Nanobody against an MbcA/ParS/Xre antitoxin family protein: what each substitution does at the interface

The target is an MbcA/ParS/Xre antitoxin family protein from Pseudomonadaceae, and the sequence used may be one domain of it. The binder is a nanobody. Both chains are numbered sequentially from their first residue, not by an antibody scheme.

Target sequence: MLLALLWDKAWPSQGKPKWISTRRVRALAKAVNQSAIEIFGNQKETERWLKAPNKALGGNSPASLCKTEDGAIQVRRVLHAVKW
Starting nanobody: QVQLQESGGGLVQAGGSLRLSCAASGNTSGIVIMGWYRQAPGKERELVASILLRGSTIYADSVKGRFTISRDNAKNTVYLQMNSLKPEDTAVYYCAALDLRYSTGSGRNAGAYNYWGQGTQVTVSS

Predicted complex (target, then binder):
């Protein structure tokens, strides 16, 4: 009983632990890289695109956006829209 | 600053063949899709064929089995081989390129393409 109450307080009611979000961000960034390789055909062109400022992304580079969950989702959406 | 230069259009008899070329020049590093659209008089512009850098292709149903898109990535050039031409293939053919530096749209959507050629007339006589 007391352990159940402590468990509820260990997790913010509105948020996940940071390590869960970091793991999801890394997974999304990996998916972005894979999707970009599927489109560009090689890692060299993929890295060039990831690193360059991008007007379709508000002037941010795809790589910089992939440091956050929302940014990585945005980049992934762009890549998915290109595909058939 | 990308320019698309089309060539190979012209007049051909029904059943004949024609090969279109489109060379991209300028700052092409973000171009991931090149393709062909066509517009006949009184009709909307329609996708004919598109090709990704990796070689994946899509075709309009009306041209499948008759047209083949290909690309030479070293030359930044795409080709459209048109065989078994029909009078209904008569249209202005436009080369188009989609640049991921500036586009968030689909390769199936003409509005997602950032660069367009001037168009080349293809006329198929009966």
């Amino acid at each position: 009983m007391l352990l159940a109450l402590l468990w509820d307080k260990a997790w913010p009611s509105q948020g996940k632990p940071k390590w869960i979000s970091t793991r999801r961000v890394r997974a999304l960034a990996k998916a972005v890289n894979q999707s970009a390789i599927e489109i560009f055909g090689n890692q060299k062109e993929t890295e060039r695109w990831l690193k360059a400022p991008n007007k379709a992304l508000g002037g941010n580079s795809p790589a910089s956006l992939c440091k956050t969950e929302d940014g990585a989702i945005q980049v992934r959406r762009v890549l998915h829209a290109v595909k058939w | 600053q990308v320019q698309l230069q089309e060539s190979g259009g012209g007049l051909v008899q029904a059943g004949g063949s024609l090969r279109l070329s489109c060379a991209a020049s300028g700052n092409t590093s973000g171009i991931v899709i090149m393709g062909w659209y066509r517009q006949a008089p009184g009709k909307e512009r329609e996708l004919v064929a598109s090709i990704l850098l990796r070689g994946s292709t899509i075709y309009a149903d009306s041209v499948k089995g008759r047209f083949t898109i290909s690309r030479d990535n070293a030359k930044n050039t795409v080709y459209l081989q048109m065989n078994s031409l029909k009078p209904e293939d008569t249209a202005v053919y436009y080369c188009a390129a989609l640049d991921l530096r500036y586009s968030t749209g689909s390769g199936r959507n003409a509005g997602a393409y950032n660069y367009w050629g001037q168009g080349t007339q293809v006329t198929v006589s009966s």

All three binding loops of the starting design touch the target. In CDR1, V32 packs on the target's I39 and F40, and I33 on its V82 and W84. In CDR2, S50, L52 and I58 gather around the target's W84, with L53 against F40 and R54 against G41. In CDR3, L100 reaches the target's F40, W49 and V82, while the backbones of R101 and S106 hydrogen-bond to the target's backbone. Every structure and every binding outcome here is computed; nothing has been measured.

1. The variant combines L53A in CDR2 with R101N in CDR3, and its binding is expected to increase relative to the starting design. It becomes the best design so far. L53 packs on the target's F40, whereas A53 only comes near I39. R101 pairs backbone to backbone with the target's K55 and A56; N101 keeps only the K55 link. Nearby, the binder's T104 swaps packing on A56 for packing on A81, and its side chain hydrogen-bonds to the backbone of V78. Those T104 contacts may offset the smaller side chain at 53, but the two substitutions can't be separated here.

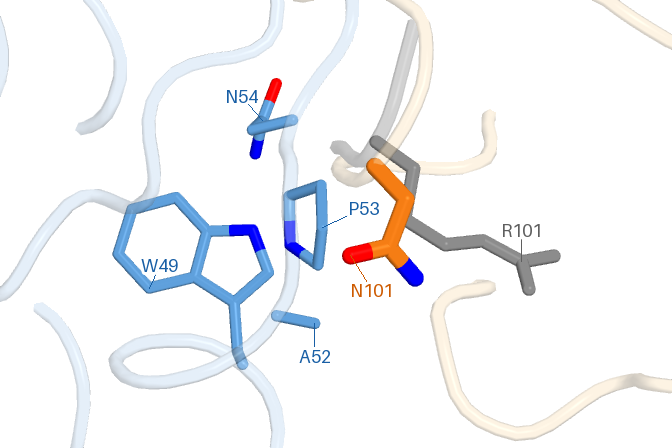
Close-up of R101N with the target's W49, A52, P53 and N54; the old side chain is gray, the new one orange and the target's residues blue. The close-ups each come from a single predicted structure, whose polar contacts are dashed; the text goes by what most predictions agree on, which may be fewer bonds.

2. Engineered into the best design so far, S29H in CDR1 is predicted to loosen binding to the target, so it is not kept. S29 packs on the target's R48, and H29 does the same. The larger ring finds no new partner, while T104 loses both its hydrogen bond to V78 and its packing on A81. That loss is a plausible reason for the drop.

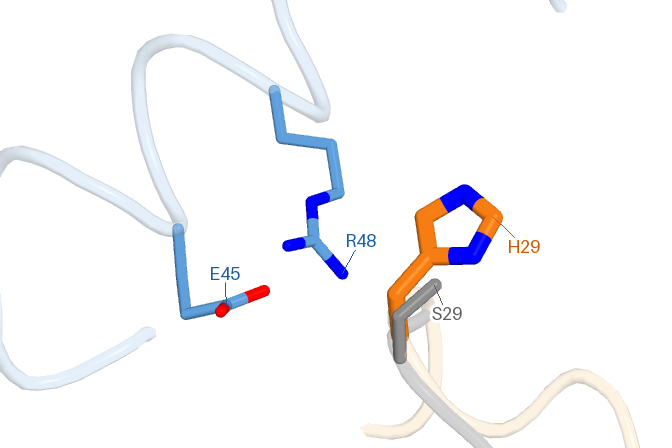
Close-up of S29H with the target's E45 and R48.

3. The R54G variant, changed in CDR2, is predicted to bind the target about as tightly as the best design so far, which stays as it was. The side chain of R54 hydrogen-bonds to the backbone of the target's E38 and packs on E38, I39 and G41. G54 has no side chain to do this, but its backbone pairs with that of I39. The side chain of S106 also gains a hydrogen bond to the backbone of W84, while I33, L52 and I58 lose their packing on W84. Gains and losses probably roughly cancel.

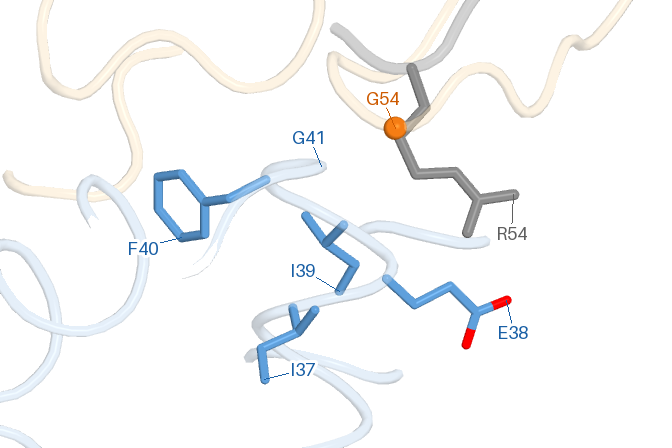
Close-up of R54G with the target's I37, E38, I39, F40 and G41.

4. Once S29H and R54G are combined in one variant, binding is expected to increase relative to the best design so far, and both are carried forward. H29 now hydrogen-bonds to the target's E45 and R48 and packs on both, where S29 only packed on R48. G54 again trades the arginine's contacts for a backbone pairing with I39. T104 loses its V78 and A81 contacts, as it did with S29H alone. Alone, S29H looked worse and R54G level, so the benefit seems to belong to the pair. Histidine's polar ring suits these charged neighbors, though the contacts don't show why it needs G54.

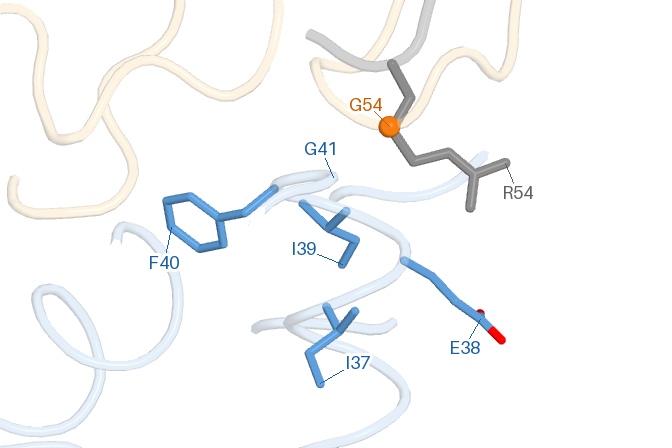
Close-up of R54G with the target's I37, E38, I39, F40 and G41.

5. Engineered into the best design so far, H29S in CDR1 with I58Y in CDR2 is predicted to loosen binding, and neither is kept. S29 merely sits near the target's F40, E45 and R48, without the histidine's hydrogen bonds. Y58 still packs on W84, as I58 did. T104 gains packing on A56 and R108 on W84, evidently not enough to compensate. Losing the polar contacts at 29 is the likelier cause, though Y58 may contribute.

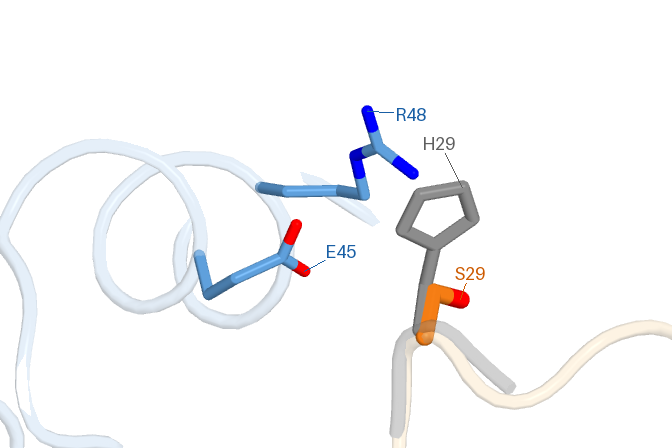
Close-up of H29S with the target's E45 and R48.

6. The L100T variant, changed in CDR3, is predicted to bind the target far less tightly than the best design so far, which is retained. L100 packs on the target's F40, W49 and V82, and its backbone hydrogen-bonds to W49 and N54. With T100 the model settles on no reliable placement, so its contacts can't be read. Threonine is smaller and more polar than leucine, which probably makes it a poor filler for this greasy patch.

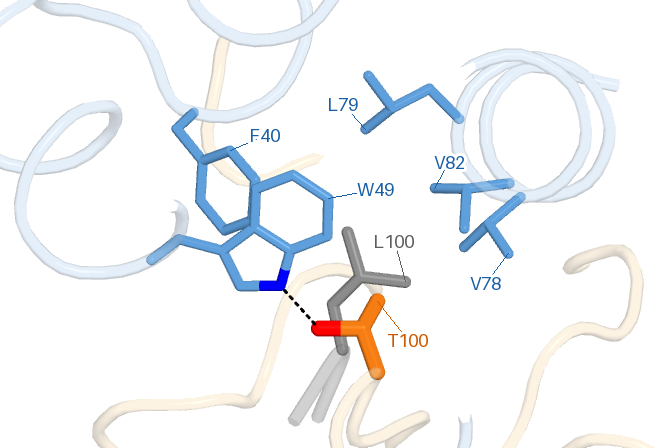
Close-up of L100T with the target's F40, W49, V78, L79 and V82.

7. Once Y102R in CDR3 is considered, binding is expected to increase by a large margin over the best design so far, and the substitution is carried forward. Y102 packs on the target's K55. R102 sits close to the same lysine, two positive charges side by side, which by itself should be unfavorable. Elsewhere, S56 gains packing on W84, and T104 regains its hydrogen bond to the backbone of V78 and its packing on A81. These may help, but the contacts don't really explain so large a gain.

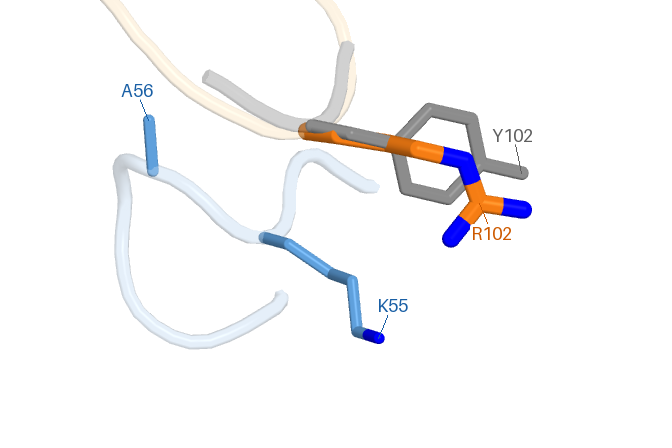
Close-up of Y102R with the target's K55 and A56.

8. Engineered into the best design so far, T57A in CDR2 with S106T in CDR3 is predicted to loosen binding, and the variant is dropped. T57 only skirts the target's W84, and so does A57. T106 keeps the backbone pairing that S106 makes with A81. L100 gains packing on V82, but S56 loses its packing on W84. That indirect loss may matter; which substitution causes it is unclear.

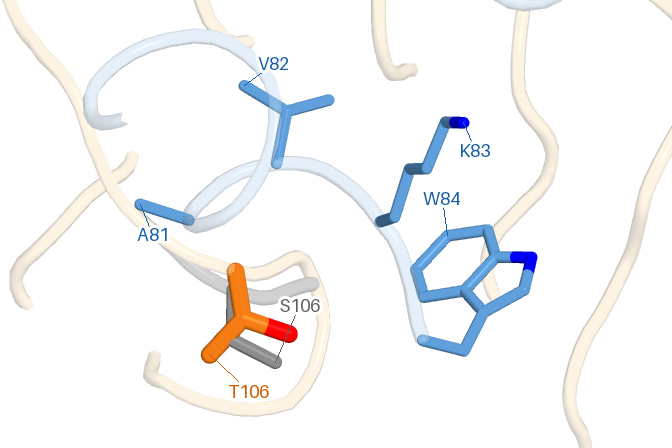
Close-up of S106T with the target's A81, V82, K83 and W84.

9. The N101G variant, changed in CDR3, is predicted to bind the target less tightly than the best design so far, so N101 stays. G101 preserves the backbone pairing with the target's K55. The differences lie elsewhere: S56 no longer packs on W84, nor T104 on A81. Removing the side chain at 101 therefore seems to act indirectly, by disturbing its neighbors.

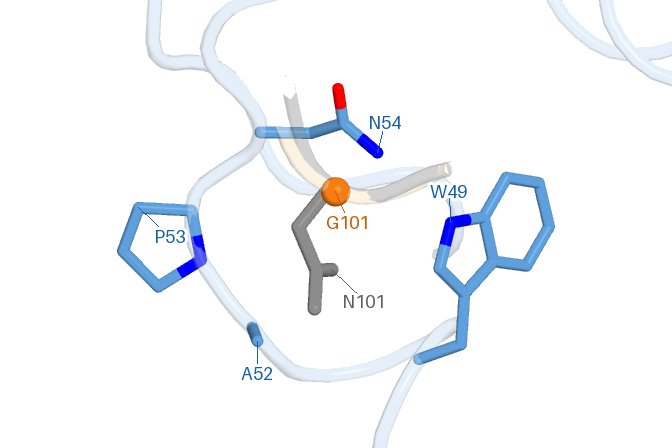
Close-up of N101G with the target's W49, A52, P53 and N54.

10. Once S56V in CDR2 and S103Y in CDR3 are introduced together, binding is expected to decrease sharply relative to the best design so far, which is unchanged. The binder's S56 hydrogen-bonds to the target's W84 and packs on it, while S103 lies loosely near the target's A56. Neither V56 nor Y103 is placed reliably by the model. Valine's side chain can't hydrogen-bond, which may be part of the problem, but the bulky tyrosine could be equally to blame.

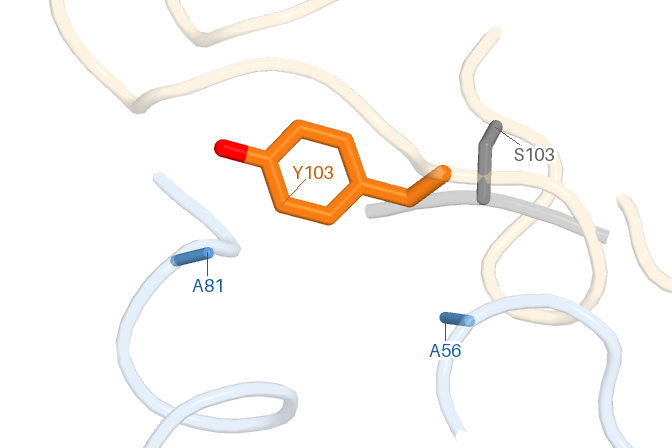
Close-up of S103Y with the target's A56 and A81.

11. Engineered into the best design so far, L52E with G54Q, both in CDR2, is predicted to loosen binding severely, and neither is adopted. L52 packs on the target's W84, and the backbone of G54 pairs with I39. The model gives no trustworthy position for E52 or Q54. A negative charge is a poor replacement for a greasy side chain against tryptophan, so E52 is a reasonable suspect, though Q54 isn't cleared.

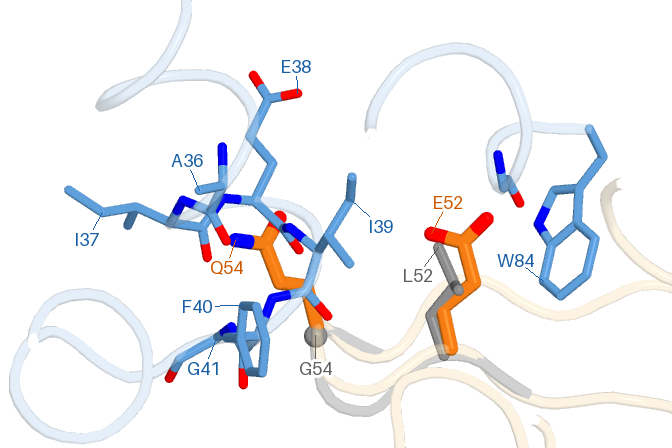
Close-up of G54Q and L52E, the variant laid onto the earlier design's pose, with the target's A36, I37, E38, I39, F40, G41, V82 and W84.

12. The G105R variant, changed in CDR3, is predicted to bind the target far less tightly than the best design so far, and G105 remains. Glycine and arginine alike only come near the target's A81 and V82. L100 gains packing on V82, and the backbone of G107 pairs with V82. Against that, the backbone of L100 loses its hydrogen bonds to W49 and N54, and S56 its packing on W84. A large charged side chain here probably pushes the loop out of its favored arrangement.

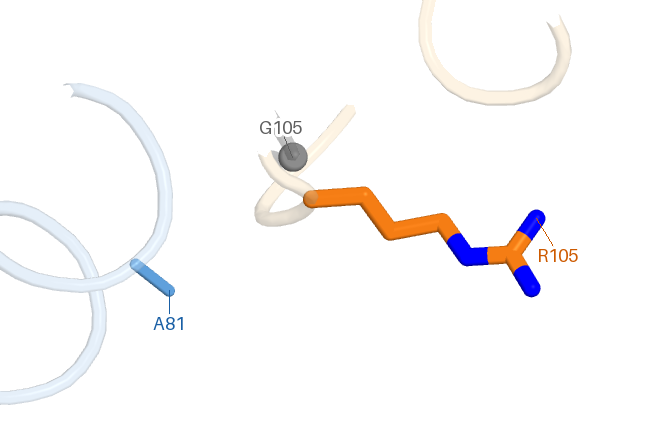
Close-up of G105R with the target's A81.

13. Once H29S in CDR1 and A53L in CDR2 are combined, binding is expected to decrease by a large margin relative to the best design so far, and the variant is set aside. Both positions return to their starting residues. S29 has no steady contact with the target, where H29 hydrogen-bonds to E45 and R48. L53 packs on F40 and E45, against F40 alone for A53. L100 gains V82, but S56 loses its packing on W84, and T104 its contacts with V78 and A81. Extra greasy surface at 53 apparently doesn't repay the lost polar contacts.

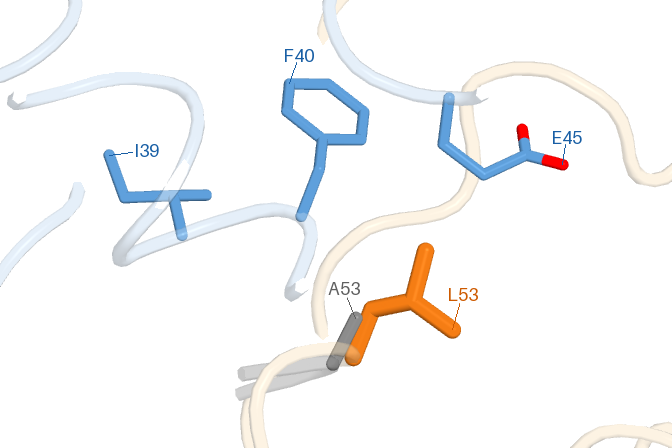
Close-up of A53L with the target's I39, F40 and E45.

14. Engineered into the best design so far, S56L with T57S, neighbors in CDR2, is predicted to loosen binding greatly, so both original residues stay. L56 still packs on the target's W84 but lacks the hydrogen bond that S56 makes. S57 has no steady contact, and T57 had only a marginal one. L100 gains V82, while I33 loses W84 and T104 loses V78 and A81. Leucine's inability to replace serine's polar contact is a likely factor.

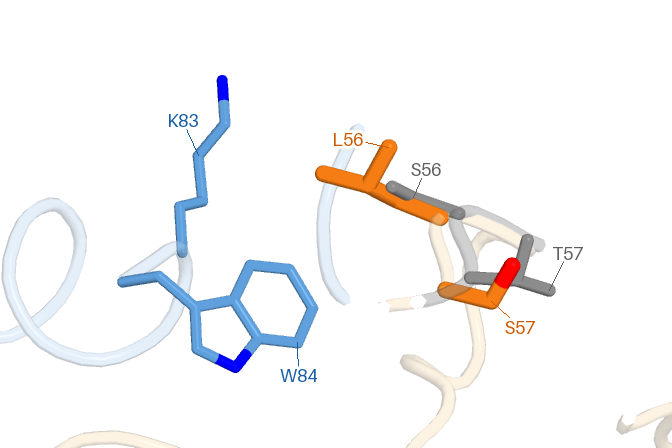
Close-up of S56L and T57S with the target's K83 and W84.

15. The variant with T57I and I58F, both in CDR2, is predicted to bind the target less tightly than the best design so far, which carries on unaltered. I57 stays on the edge of the target's W84, like T57, and F58 packs on W84, as I58 does. G107 gains a backbone pairing with A81, and R108 packs on W84. S56 loses its packing on W84, and T104 its packing on A81. The bulkier side chains may crowd S56, but the pair leaves the culprit open.

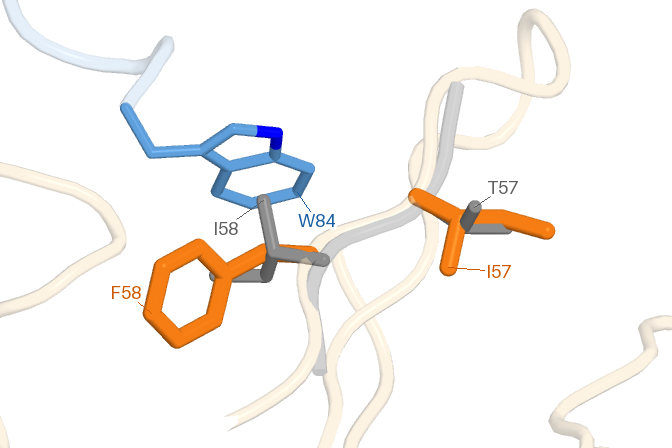
Close-up of I58F and T57I with the target's W84.

16. Once I33P in CDR1 and I58L in CDR2 are made together, binding is expected to decrease relative to the best design so far, and neither is retained. I33 packs on the target's V82 and W84; P33 keeps only V82. L58 packs on W84 just as I58 does. L100 exchanges V78 for V82, and T104 loses its contacts with V78 and A81. Proline's smaller side chain covers less of the greasy surface, a possible reason for the drop.

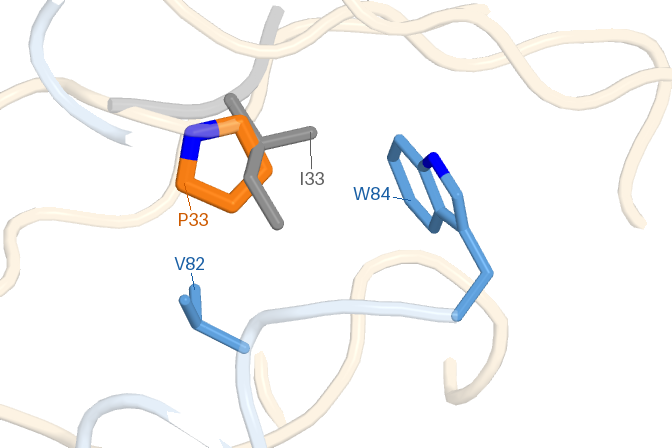
Close-up of I33P with the target's V82 and W84.

17. Engineered into the best design so far, L52S in CDR2 with G105S in CDR3 is predicted to loosen binding drastically, and the design is left alone. L52 packs on the target's W84, while G105 only approaches A81 and V82. Neither serine gets a dependable placement in the model. A small polar side chain is a weak substitute for leucine against tryptophan, though S105 may share the blame.

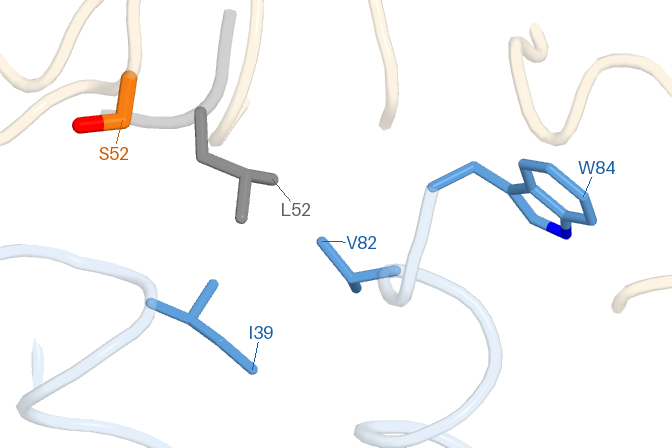
Close-up of L52S with the target's I39, V82 and W84.

18. The variant joining V32P in CDR1 to L52F in CDR2 is predicted to bind the target less tightly than the best design so far, and it is not taken up. P32 packs on the target's I39 and F40, as V32 does. F52 leaves W84 for I39, V82 and K83. A53 gains a backbone pairing with I39, and L98 and L100 pack on V82. However, I33 and S50 lose their packing on W84, and S56 its hydrogen bond there. The larger phenylalanine probably can't sit where leucine does.

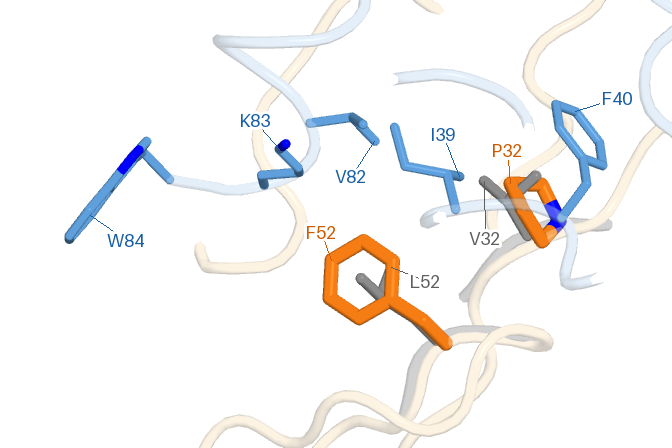
Close-up of L52F and V32P with the target's I39, F40, V82, K83 and W84.

The best design overall is therefore the one reached with Y102R. It carries S29H, L53A, R54G, R101N and Y102R, and is predicted to bind far more tightly than the starting nanobody.

Final nanobody: QVQLQESGGGLVQAGGSLRLSCAASGNTHGIVIMGWYRQAPGKERELVASILAGGSTIYADSVKGRFTISRDNAKNTVYLQMNSLKPEDTAVYYCAALDLNRSTGSGRNAGAYNYWGQGTQVTVSS

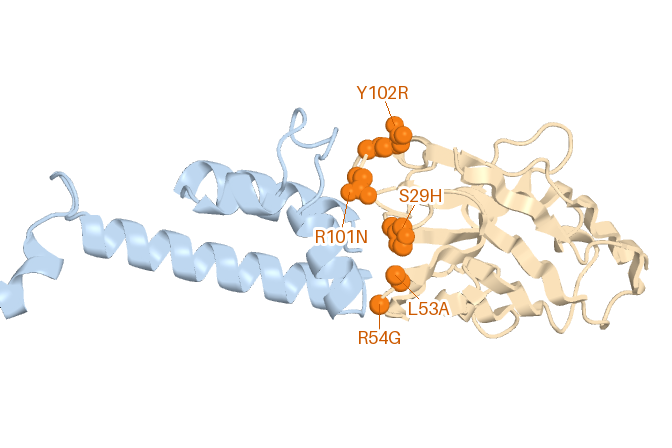
The whole final complex, with the target pale blue, the binder pale orange and the side chains that differ from the start shown as orange spheres.

So what does this target want from a binder? The predictions favor a greasy core with polar contacts around it. L100 is the clearest anchor: it fits among the target's F40, W49 and V78, and threonine there costs a great deal. Around the target's W84, keep I33, L52 and I58. Glutamate, serine and phenylalanine at 52 all come out worse, though always alongside another change. At 58, tyrosine, phenylalanine and leucine all still touch W84 in losing pairs, so contact alone doesn't guarantee a good fit.

Keep S56 small and polar beside W84; valine and leucine both appear in heavily losing pairs. At 29, histidine can reach the target's E45 and R48, but it is favored only together with G54. A53 arrived in a winning pair, and returning to leucine was part of a losing one, so small is a tentative preference there. N101 is favored over glycine, and R102 strongly over tyrosine, despite the nearby K55 and for reasons the contacts leave unclear.

Avoid arginine at 105, and treat serine there with caution. Finally, don't judge a variant by one gained contact: L100 picks up packing on the target's V82 in several losing variants.